Mutating an antibody Fv against a Rhizobium stabilization protein

Our target is the stabilization protein from Rhizobium: MKIRLTKRSAQQIETILEFIRDSSPTGASNVAARLDAVLTLLKEQPGAGRQTDIPTVRRLAITPYPYVLFYRLTESEVVILRVLHTSRRKAAG

Our starting antibody Fv, numbered sequentially along each chain, is: VH: EVKLLESGGGLVQPGGSQKLSCAASGFTSIYLFMSWVRQAPGKGLEWIGEILPSLGNLNYTPSLKDKFIISRDNAKNTLYLQMSKVRSEDTALYYCARYDRDQVLYWGQGTTLTVSS VL: DIVMTQAAFSNPVTLGTSASISCRSSKSILSGEGYNYLYWYLQKPGQSPQLLIYQNSKRASGVPDRFSSSGSGTDFTLRISRVEAEDVGVYYCAQINLFGSTFGGGTKLEIK

The predicted pose of the binder on its target:
Amino acid sequence: MKIRLTKRSAQQIETILEFIRDSSPTGASNVAARLDAVLTLLKEQPGAGRQTDIPTVRRLAITPYPYVLFYRLTESEVVILRVLHTSRRKAAG
Amino acid sequence: EVKLLESGGGLVQPGGSQKLSCAASGFTSIYLFMSWVRQAPGKGLEWIGEILPSLGNLNYTPSLKDKFIISRDNAKNTLYLQMSKVRSEDTALYYCARYDRDQVLYWGQGTTLTVSS
Amino acid sequence: DIVMTQAAFSNPVTLGTSASISCRSSKSILSGEGYNYLYWYLQKPGQSPQLLIYQNSKRASGVPDRFSSSGSGTDFTLRISRVEAEDVGVYYCAQINLFGSTFGGGTKLEIK
Repeated sequence: MKIRLTKRSAQQIETILEFIRDSSPTGASNVAARLDAVLTLLKEQPGAGRQTDIPTVRRLAITPYPYVLFYRLTESEVVILRVLHTSRRKAAG
Repeated sequence: EVKLLESGGGLVQPGGSQKLSCAASGFTSIYLFMSWVRQAPGKGLEWIGEILPSLGNLNYTPSLKDKFIISRDNAKNTLYLQMSKVRSEDTALYYCARYDRDQVLYWGQGTTLTVSS
Repeated sequence: DIVMTQAAFSNPVTLGTSASISCRSSKSILSGEGYNYLYWYLQKPGQSPQLLIYQNSKRASGVPDRFSSSGSGTDFTLRISRVEAEDVGVYYCAQINLFGSTFGGGTKLEIK
């Protein structure tokens, strides 16, 4: 399946990485590598996330980091809607 | 400081092909969309399309999809616009732009493509 | 595909008075989060476009408060109070949604 970010979810990833990079460039690289692995997993296993209260929206933790990825499945694509810190994860879009 | 520098314009024969470049500096992120926008002489802005450098996600103006190919080289931090079968209507100033927070905040100065008979 | 429509010229205005520039989208651009995917740009002669208003409500950094935008869904209006000579140029509305962008045709602000 094809992975697609929205402009919002892409901006959210950038904000997270810039925040971490300010204090730990290595930490930002590790989070980016873990994000890549999660996106690769979703490309191969689109149903890996848990279903949310919104029937078309699933969520997946970016373990071990405190971030959650929210996504929608279409027939051909995984659309990444939000990437949020776990303290803000109830917002799904 | 974010800078976008377009190049590869100039004079092209009708029916020919051209590849424009946008060299980016002042940032290394691959998680922000970048776009091409053109402006024909005396005309308005026309959005061509966008790419997300990290995943290669593409969106185009539907009527332009078969004419333009947007690509990137992340190692060079460079965005490309490939065009084919150019016509006089493709004469324009071509801008590279980068999104920030759902807004186009950074524009290059543009490179001019002139299609002459 | 979302079409953004603007008149090519505003009514000419006297310096120090107000101007209004209309923009209409072919489909609603109100997001599910209550803001509009509506943006205003000014292109001054010989320059690249510059952002004035984003999400129909927020002024870009350095933009004076005499610029404001109103409307929702499909009909939007940029208002410029106390028009100055430096405000001359072409004003573009744009929709910038999650998957693409469309510019209006631009409206040239004219001074009497």

Every structure here is predicted, and the effect of each mutation is inferred from computation rather than measured.

Mutant 1. We begin with heavy-chain F33W, in CDR-H1, where Phe33 rests against the target's Thr6, Lys7 and Ala10. When you put F33W into the binder, predicted affinity falls sharply. Of those contacts, the tryptophan keeps only Lys7, so the larger ring probably fits this spot poorly. We keep Phe33.

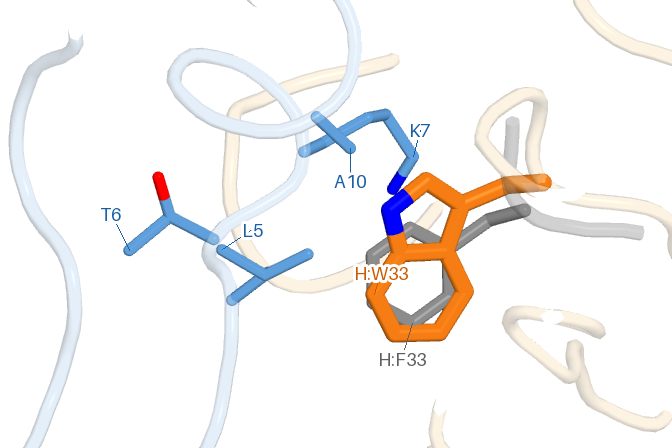
Heavy-chain F33W near target Thr6, Lys7 and Ala10, with the old side chain gray, the new one orange and the target's residues blue. Each close-up shows one of several predicted models, with close polar atoms joined by dashes; some don't hold up in repeat predictions, and the text doesn't count them.

Mutant 2. Light-chain L98W changes a CDR-L3 leucine that touches target Thr6 and Arg8 and shares a backbone-to-backbone hydrogen bond with Lys7. The binder ends up binding worse in the prediction. Trp98 lies against Lys7 and Arg8, but the hydrogen bond is gone, and heavy-chain Phe33 loses target Ala10. The extra bulk may push the loop out of position.

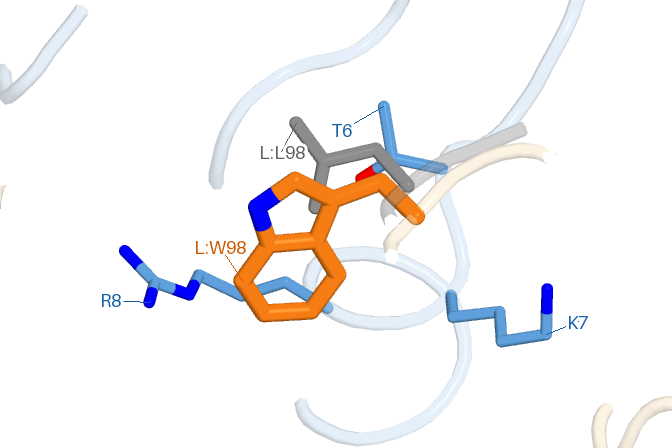
Light-chain L98W beside target Thr6, Lys7 and Arg8.

Mutant 3. Light-chain L98E replaces that same leucine alongside target Thr6, Lys7 and Arg8. Carrying L98E, the binder is greatly improved over the parent in predicted binding. Glu98 still touches Thr6 and Arg8, its backbone bonds to Lys7, and its side chain now hydrogen-bonds to the backbone of Lys7 and Arg8. Those residues begin a target helix, where exposed amide groups typically welcome a carboxylate, and that likely explains the gain. This mutant becomes the parent.

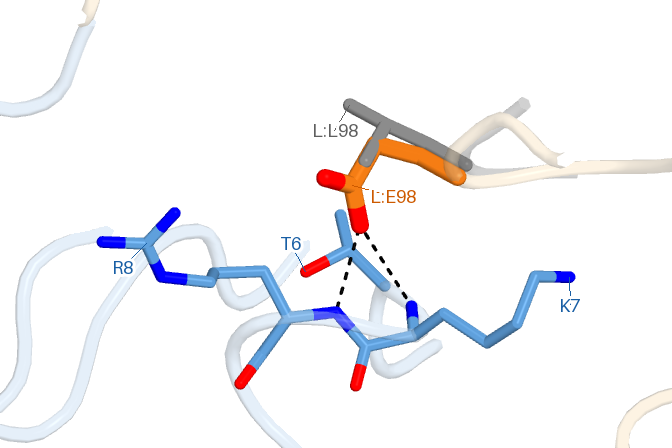
Light-chain L98E beside target Thr6, Lys7 and Arg8.

Mutant 4. Now take heavy-chain L32Y+E50D. Leu32, in CDR-H1, touches target Gln11 and Glu14, while Glu50, in CDR-H2, forms a salt bridge with target Lys7. With this pair, computed binding goes down. Tyr32 keeps only Glu14. Asp50 preserves the salt bridge, but light-chain Asn97 loses its backbone bond to Lys7. The shorter acid may shift the lysine, though we cannot separate the two mutations, and we keep neither.

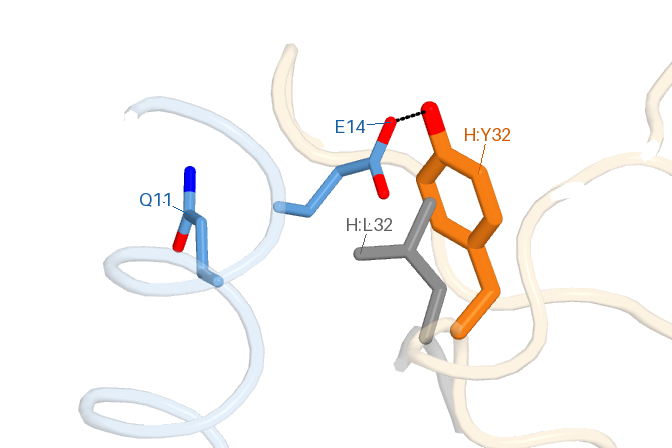
Heavy-chain L32Y with target Gln11 and Glu14.

Mutant 5. Heavy-chain N57D alters a CDR-H2 asparagine that hydrogen-bonds to the backbone of target Ile3 and Leu5 and leans on Arg4. Under N57D, modelled binding is worse. Asp57 retains Arg4 and Leu5 but loses the Ile3 bond. An amide can both donate and accept hydrogen bonds, whereas a carboxylate only accepts, and this target strand seems to need both.

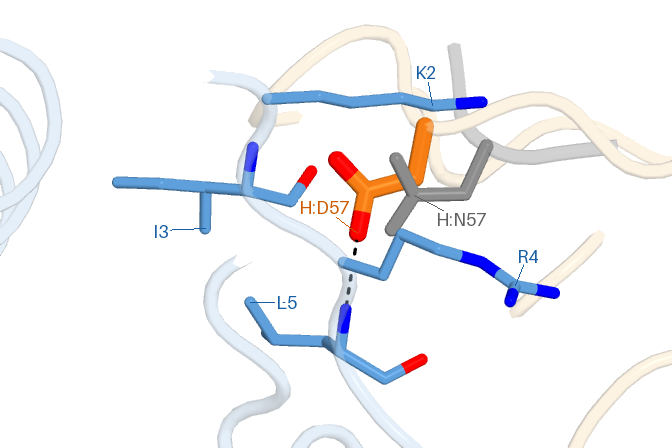
Heavy-chain N57D along target Ile3, Arg4 and Leu5.

Mutant 6. Heavy-chain L32V shortens the leucine that sits against target Gln11 and Glu14. Compared with the parent, it produces roughly equivalent predicted binding. Val32 only grazes Glu14, while heavy-chain Ser29 and Arg101 settle against Glu14 and Gln11, respectively, perhaps making up the difference. The parent stays as it is.

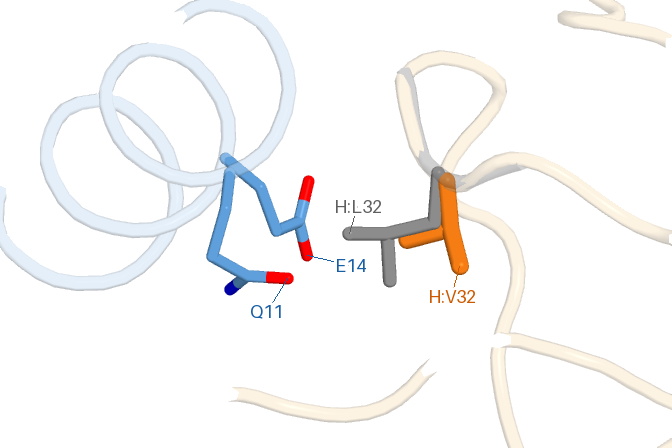
Heavy-chain L32V with target Gln11 and Glu14.

Mutant 7. Light-chain I96K changes a CDR-L3 residue that has no consistent target contact in the current parent. When you put it in, predicted affinity drops steeply. Lys96 comes up against target Lys7, and heavy-chain contacts with target Arg4, Gln11 and Asp36 are lost. Repulsion between the two lysines is the likely cause.

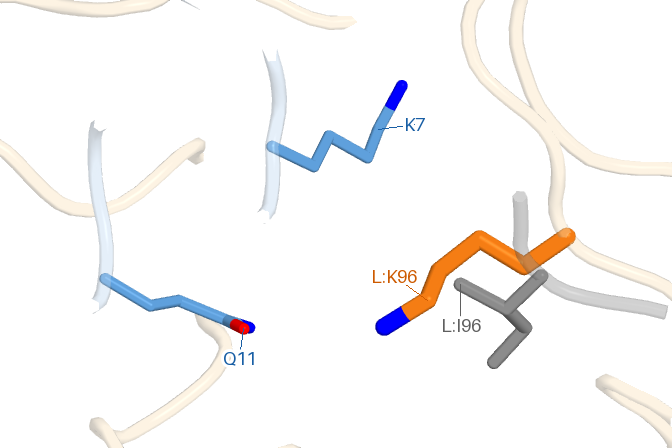
Light-chain I96K near target Lys7 and Gln11.

Mutant 8. Next is heavy-chain L55N+V104Y. Leu55, in CDR-H2, lies against target Ile3 and Leu5, and Val104, in CDR-H3, makes no lasting contact. With this pair, the binder is predicted to end up binding better. Asn55 only brushes Ile3 and Leu5, and Tyr104 just reaches target Lys7. Elsewhere, heavy-chain Asp100 gains a side-chain hydrogen bond to target Gln11, while some contacts with target Arg4 and Asp36 disappear. These contacts don't clearly explain the gain or tell us which mutation supplies it. Both go into the new parent.

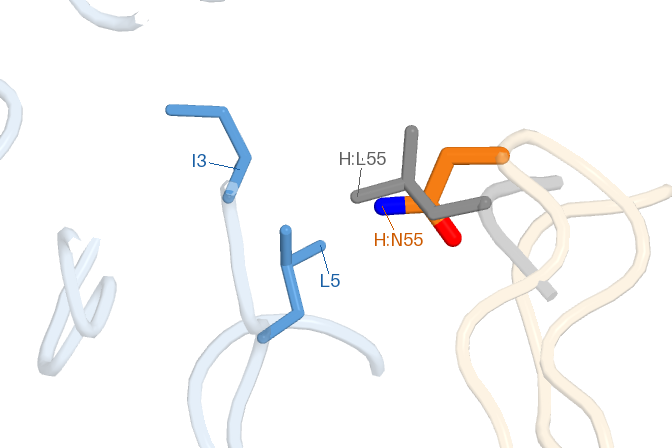
Heavy-chain L55N beside target Ile3 and Leu5.

Mutant 9. Heavy-chain Y31W+E50Y changes the CDR-H1 tyrosine lying on target Ile13, Glu14 and Leu17, together with the glutamate paired with target Lys7. Carrying both, the binder is severely impaired in predicted binding. Trp31 leaves Glu14 and spreads onto target Ala32, Leu35 and Asp36, while Tyr50 merely skims Arg4 and Lys7. The missing salt bridge is a plausible cause, although the tryptophan may contribute.

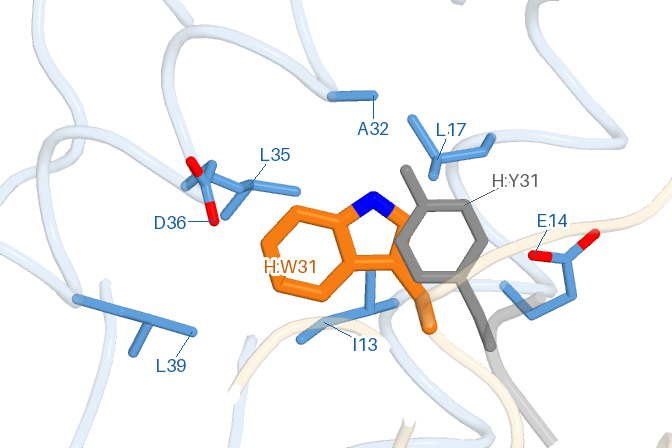
Heavy-chain Y31W among target Ile13, Glu14, Leu17, Ala32, Leu35 and Asp36.

Mutant 10. Heavy-chain Y99P replaces a CDR-H3 ring that rests on target Lys7. Here, computed binding goes down. Pro99 makes no stable contact, and heavy-chain Leu32, Asp100 and Arg101 all let go of target Gln11. Besides removing the ring, proline restricts the backbone, so it may reshape the loop.

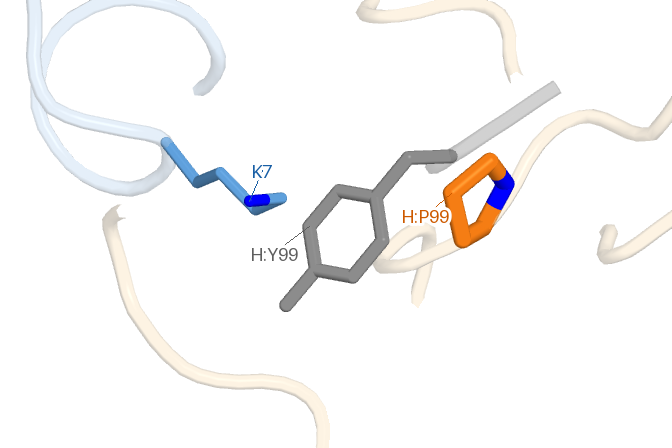
Heavy-chain Y99P with target Lys7.

Mutant 11. E50Q+I96E changes heavy-chain Glu50, the salt-bridge partner of target Lys7, and light-chain Ile96, which touches that lysine in this parent. Under these mutations, modelled binding is worse. Gln50 hardly reaches Lys7, Glu96 takes over the salt bridge, and the heavy chain loses contacts with target Gln11. The position of the acid may therefore matter as well as its charge, though neither mutation is tested alone.

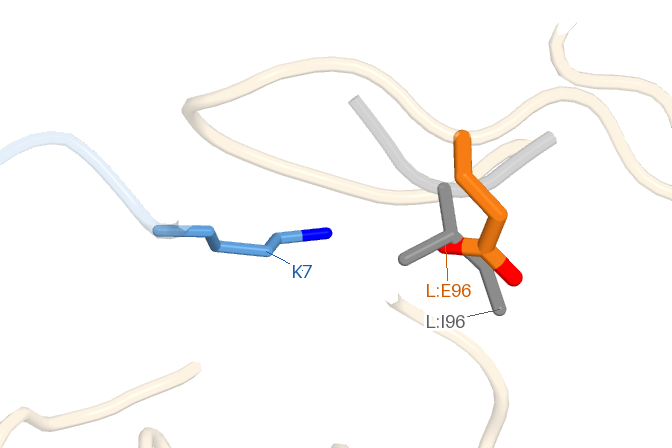
Light-chain I96E with target Lys7.

Mutant 12. Light-chain F99E replaces a CDR-L3 phenylalanine that sits against target Arg4 and Thr6. Compared with the parent, it produces looser predicted binding. Glu99 finds no regular partner, and heavy-chain Asn59 loses its hydrogen bond to Arg4. Even with an arginine nearby, the ring's broad surface seems more useful than a negative charge.

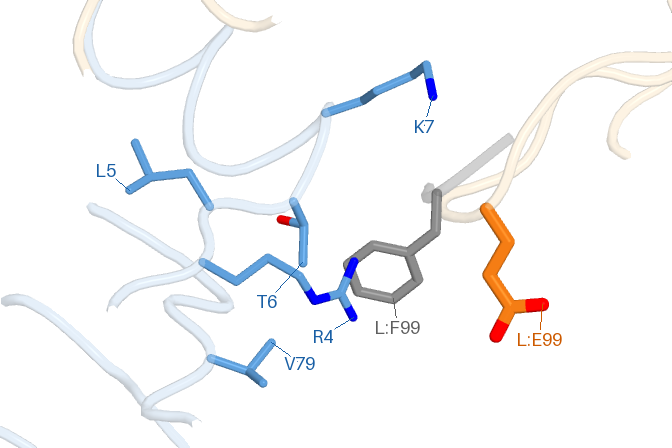
Light-chain F99E near target Arg4, Thr6 and Val79.

Mutant 13. Heavy-chain R101K changes a CDR-H3 arginine whose backbone hydrogen-bonds to target Gln11. When you put it into the binder, predicted affinity holds about level. Lys101 makes the same bond, which probably explains the tolerance, since that bond doesn't use the side chain. We stay with Arg101.

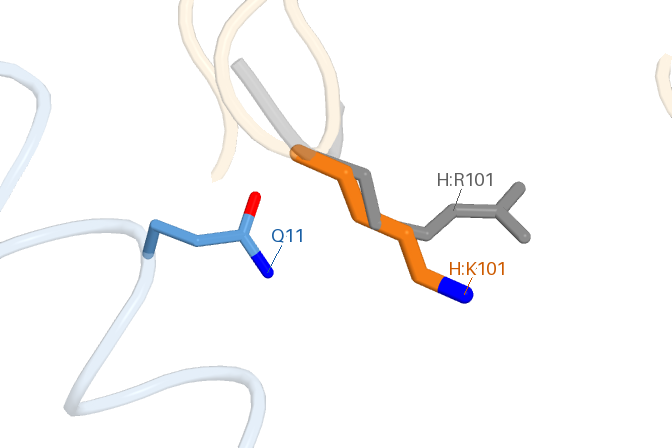
Heavy-chain R101K with target Gln11.

Mutant 14. Heavy-chain Y104I replaces the tyrosine that lightly touches target Lys7. The binder ends up binding far worse in the prediction. Ile104 has no persistent contact, heavy-chain Leu32 and Asp100 lose target Gln11, and heavy-chain Tyr31 loses target Glu14. So faint a direct contact hardly explains so large a drop, and the tyrosine may instead support the surrounding loops. That would also fit the gain when it replaces valine in mutant 8.

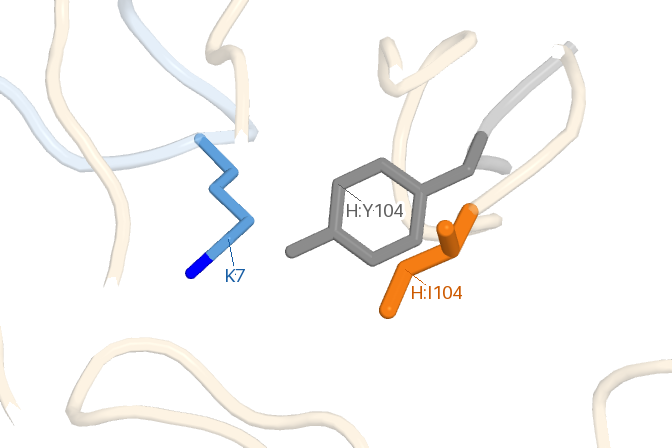
Heavy-chain Y104I with target Lys7.

Mutant 15. Heavy-chain N57W changes the asparagine bonded to the backbone of target Ile3 and Leu5. Carrying N57W, the binder is strongly impaired in predicted binding relative to the parent. Trp57 leans on target Arg4 but makes neither hydrogen bond. As with aspartate, the likely problem is losing the amide that matches the strand.

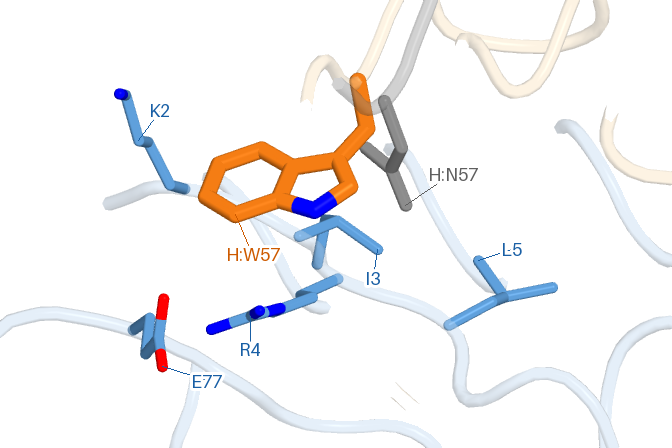
Heavy-chain N57W near target Ile3, Arg4 and Leu5.

The best design, then, is mutant 8, which carries light-chain L98E and heavy-chain L55N+V104Y. Its interface is confidently modelled, and it is predicted to bind far better than the start. Here is its sequence: VH: EVKLLESGGGLVQPGGSQKLSCAASGFTSIYLFMSWVRQAPGKGLEWIGEILPSNGNLNYTPSLKDKFIISRDNAKNTLYLQMSKVRSEDTALYYCARYDRDQYLYWGQGTTLTVSS VL: DIVMTQAAFSNPVTLGTSASISCRSSKSILSGEGYNYLYWYLQKPGQSPQLLIYQNSKRASGVPDRFSSSGSGTDFTLRISRVEAEDVGVYYCAQINEFGSTFGGGTKLEIK

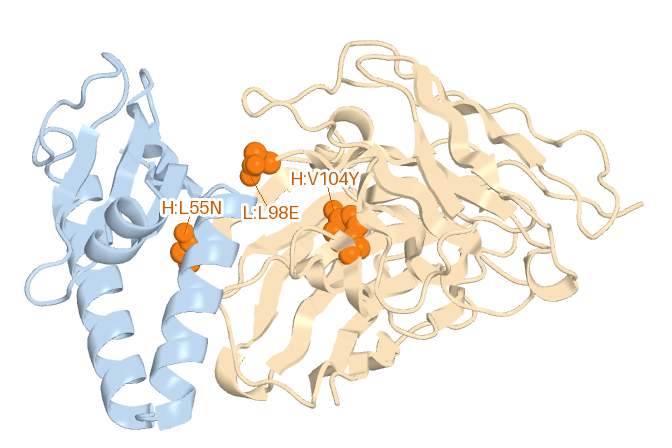
The final complex, with the target pale blue, the binder pale orange and the side chains that differ from the start as orange spheres.

So what does this target want? The predictions favor a binder built around target Lys7 and the start of its helix. That means a glutamate at light-chain 98 to meet the helix backbone, a glutamate at heavy-chain 50 for the salt bridge, and the rings of heavy-chain Phe33 and Tyr99 against the lysine. They also favor tyrosine at heavy-chain 104, apparently for indirect support.

Along the target's neighbouring strand, they favor an amide at heavy-chain 57 and an aromatic ring at light-chain 99. Heavy-chain Tyr31 covers the target helix, CDR-H3 hydrogen-bonds to target Gln11, and light-chain Glu33 pairs with target Arg8 and Arg82, though the separate worth of these contacts is untested. Conservative changes are tolerated at heavy-chain 32 and 101.

The predictions argue against tryptophan at heavy-chain 33 or 57 or light-chain 98, a positive charge at light-chain 96, and proline at heavy-chain 99. Nor do they reward acids simply for lying near this basic stretch of the target, as heavy-chain N57D and light-chain F99E show. They favor a carboxylate where its hydrogen-bond partners are already lined up.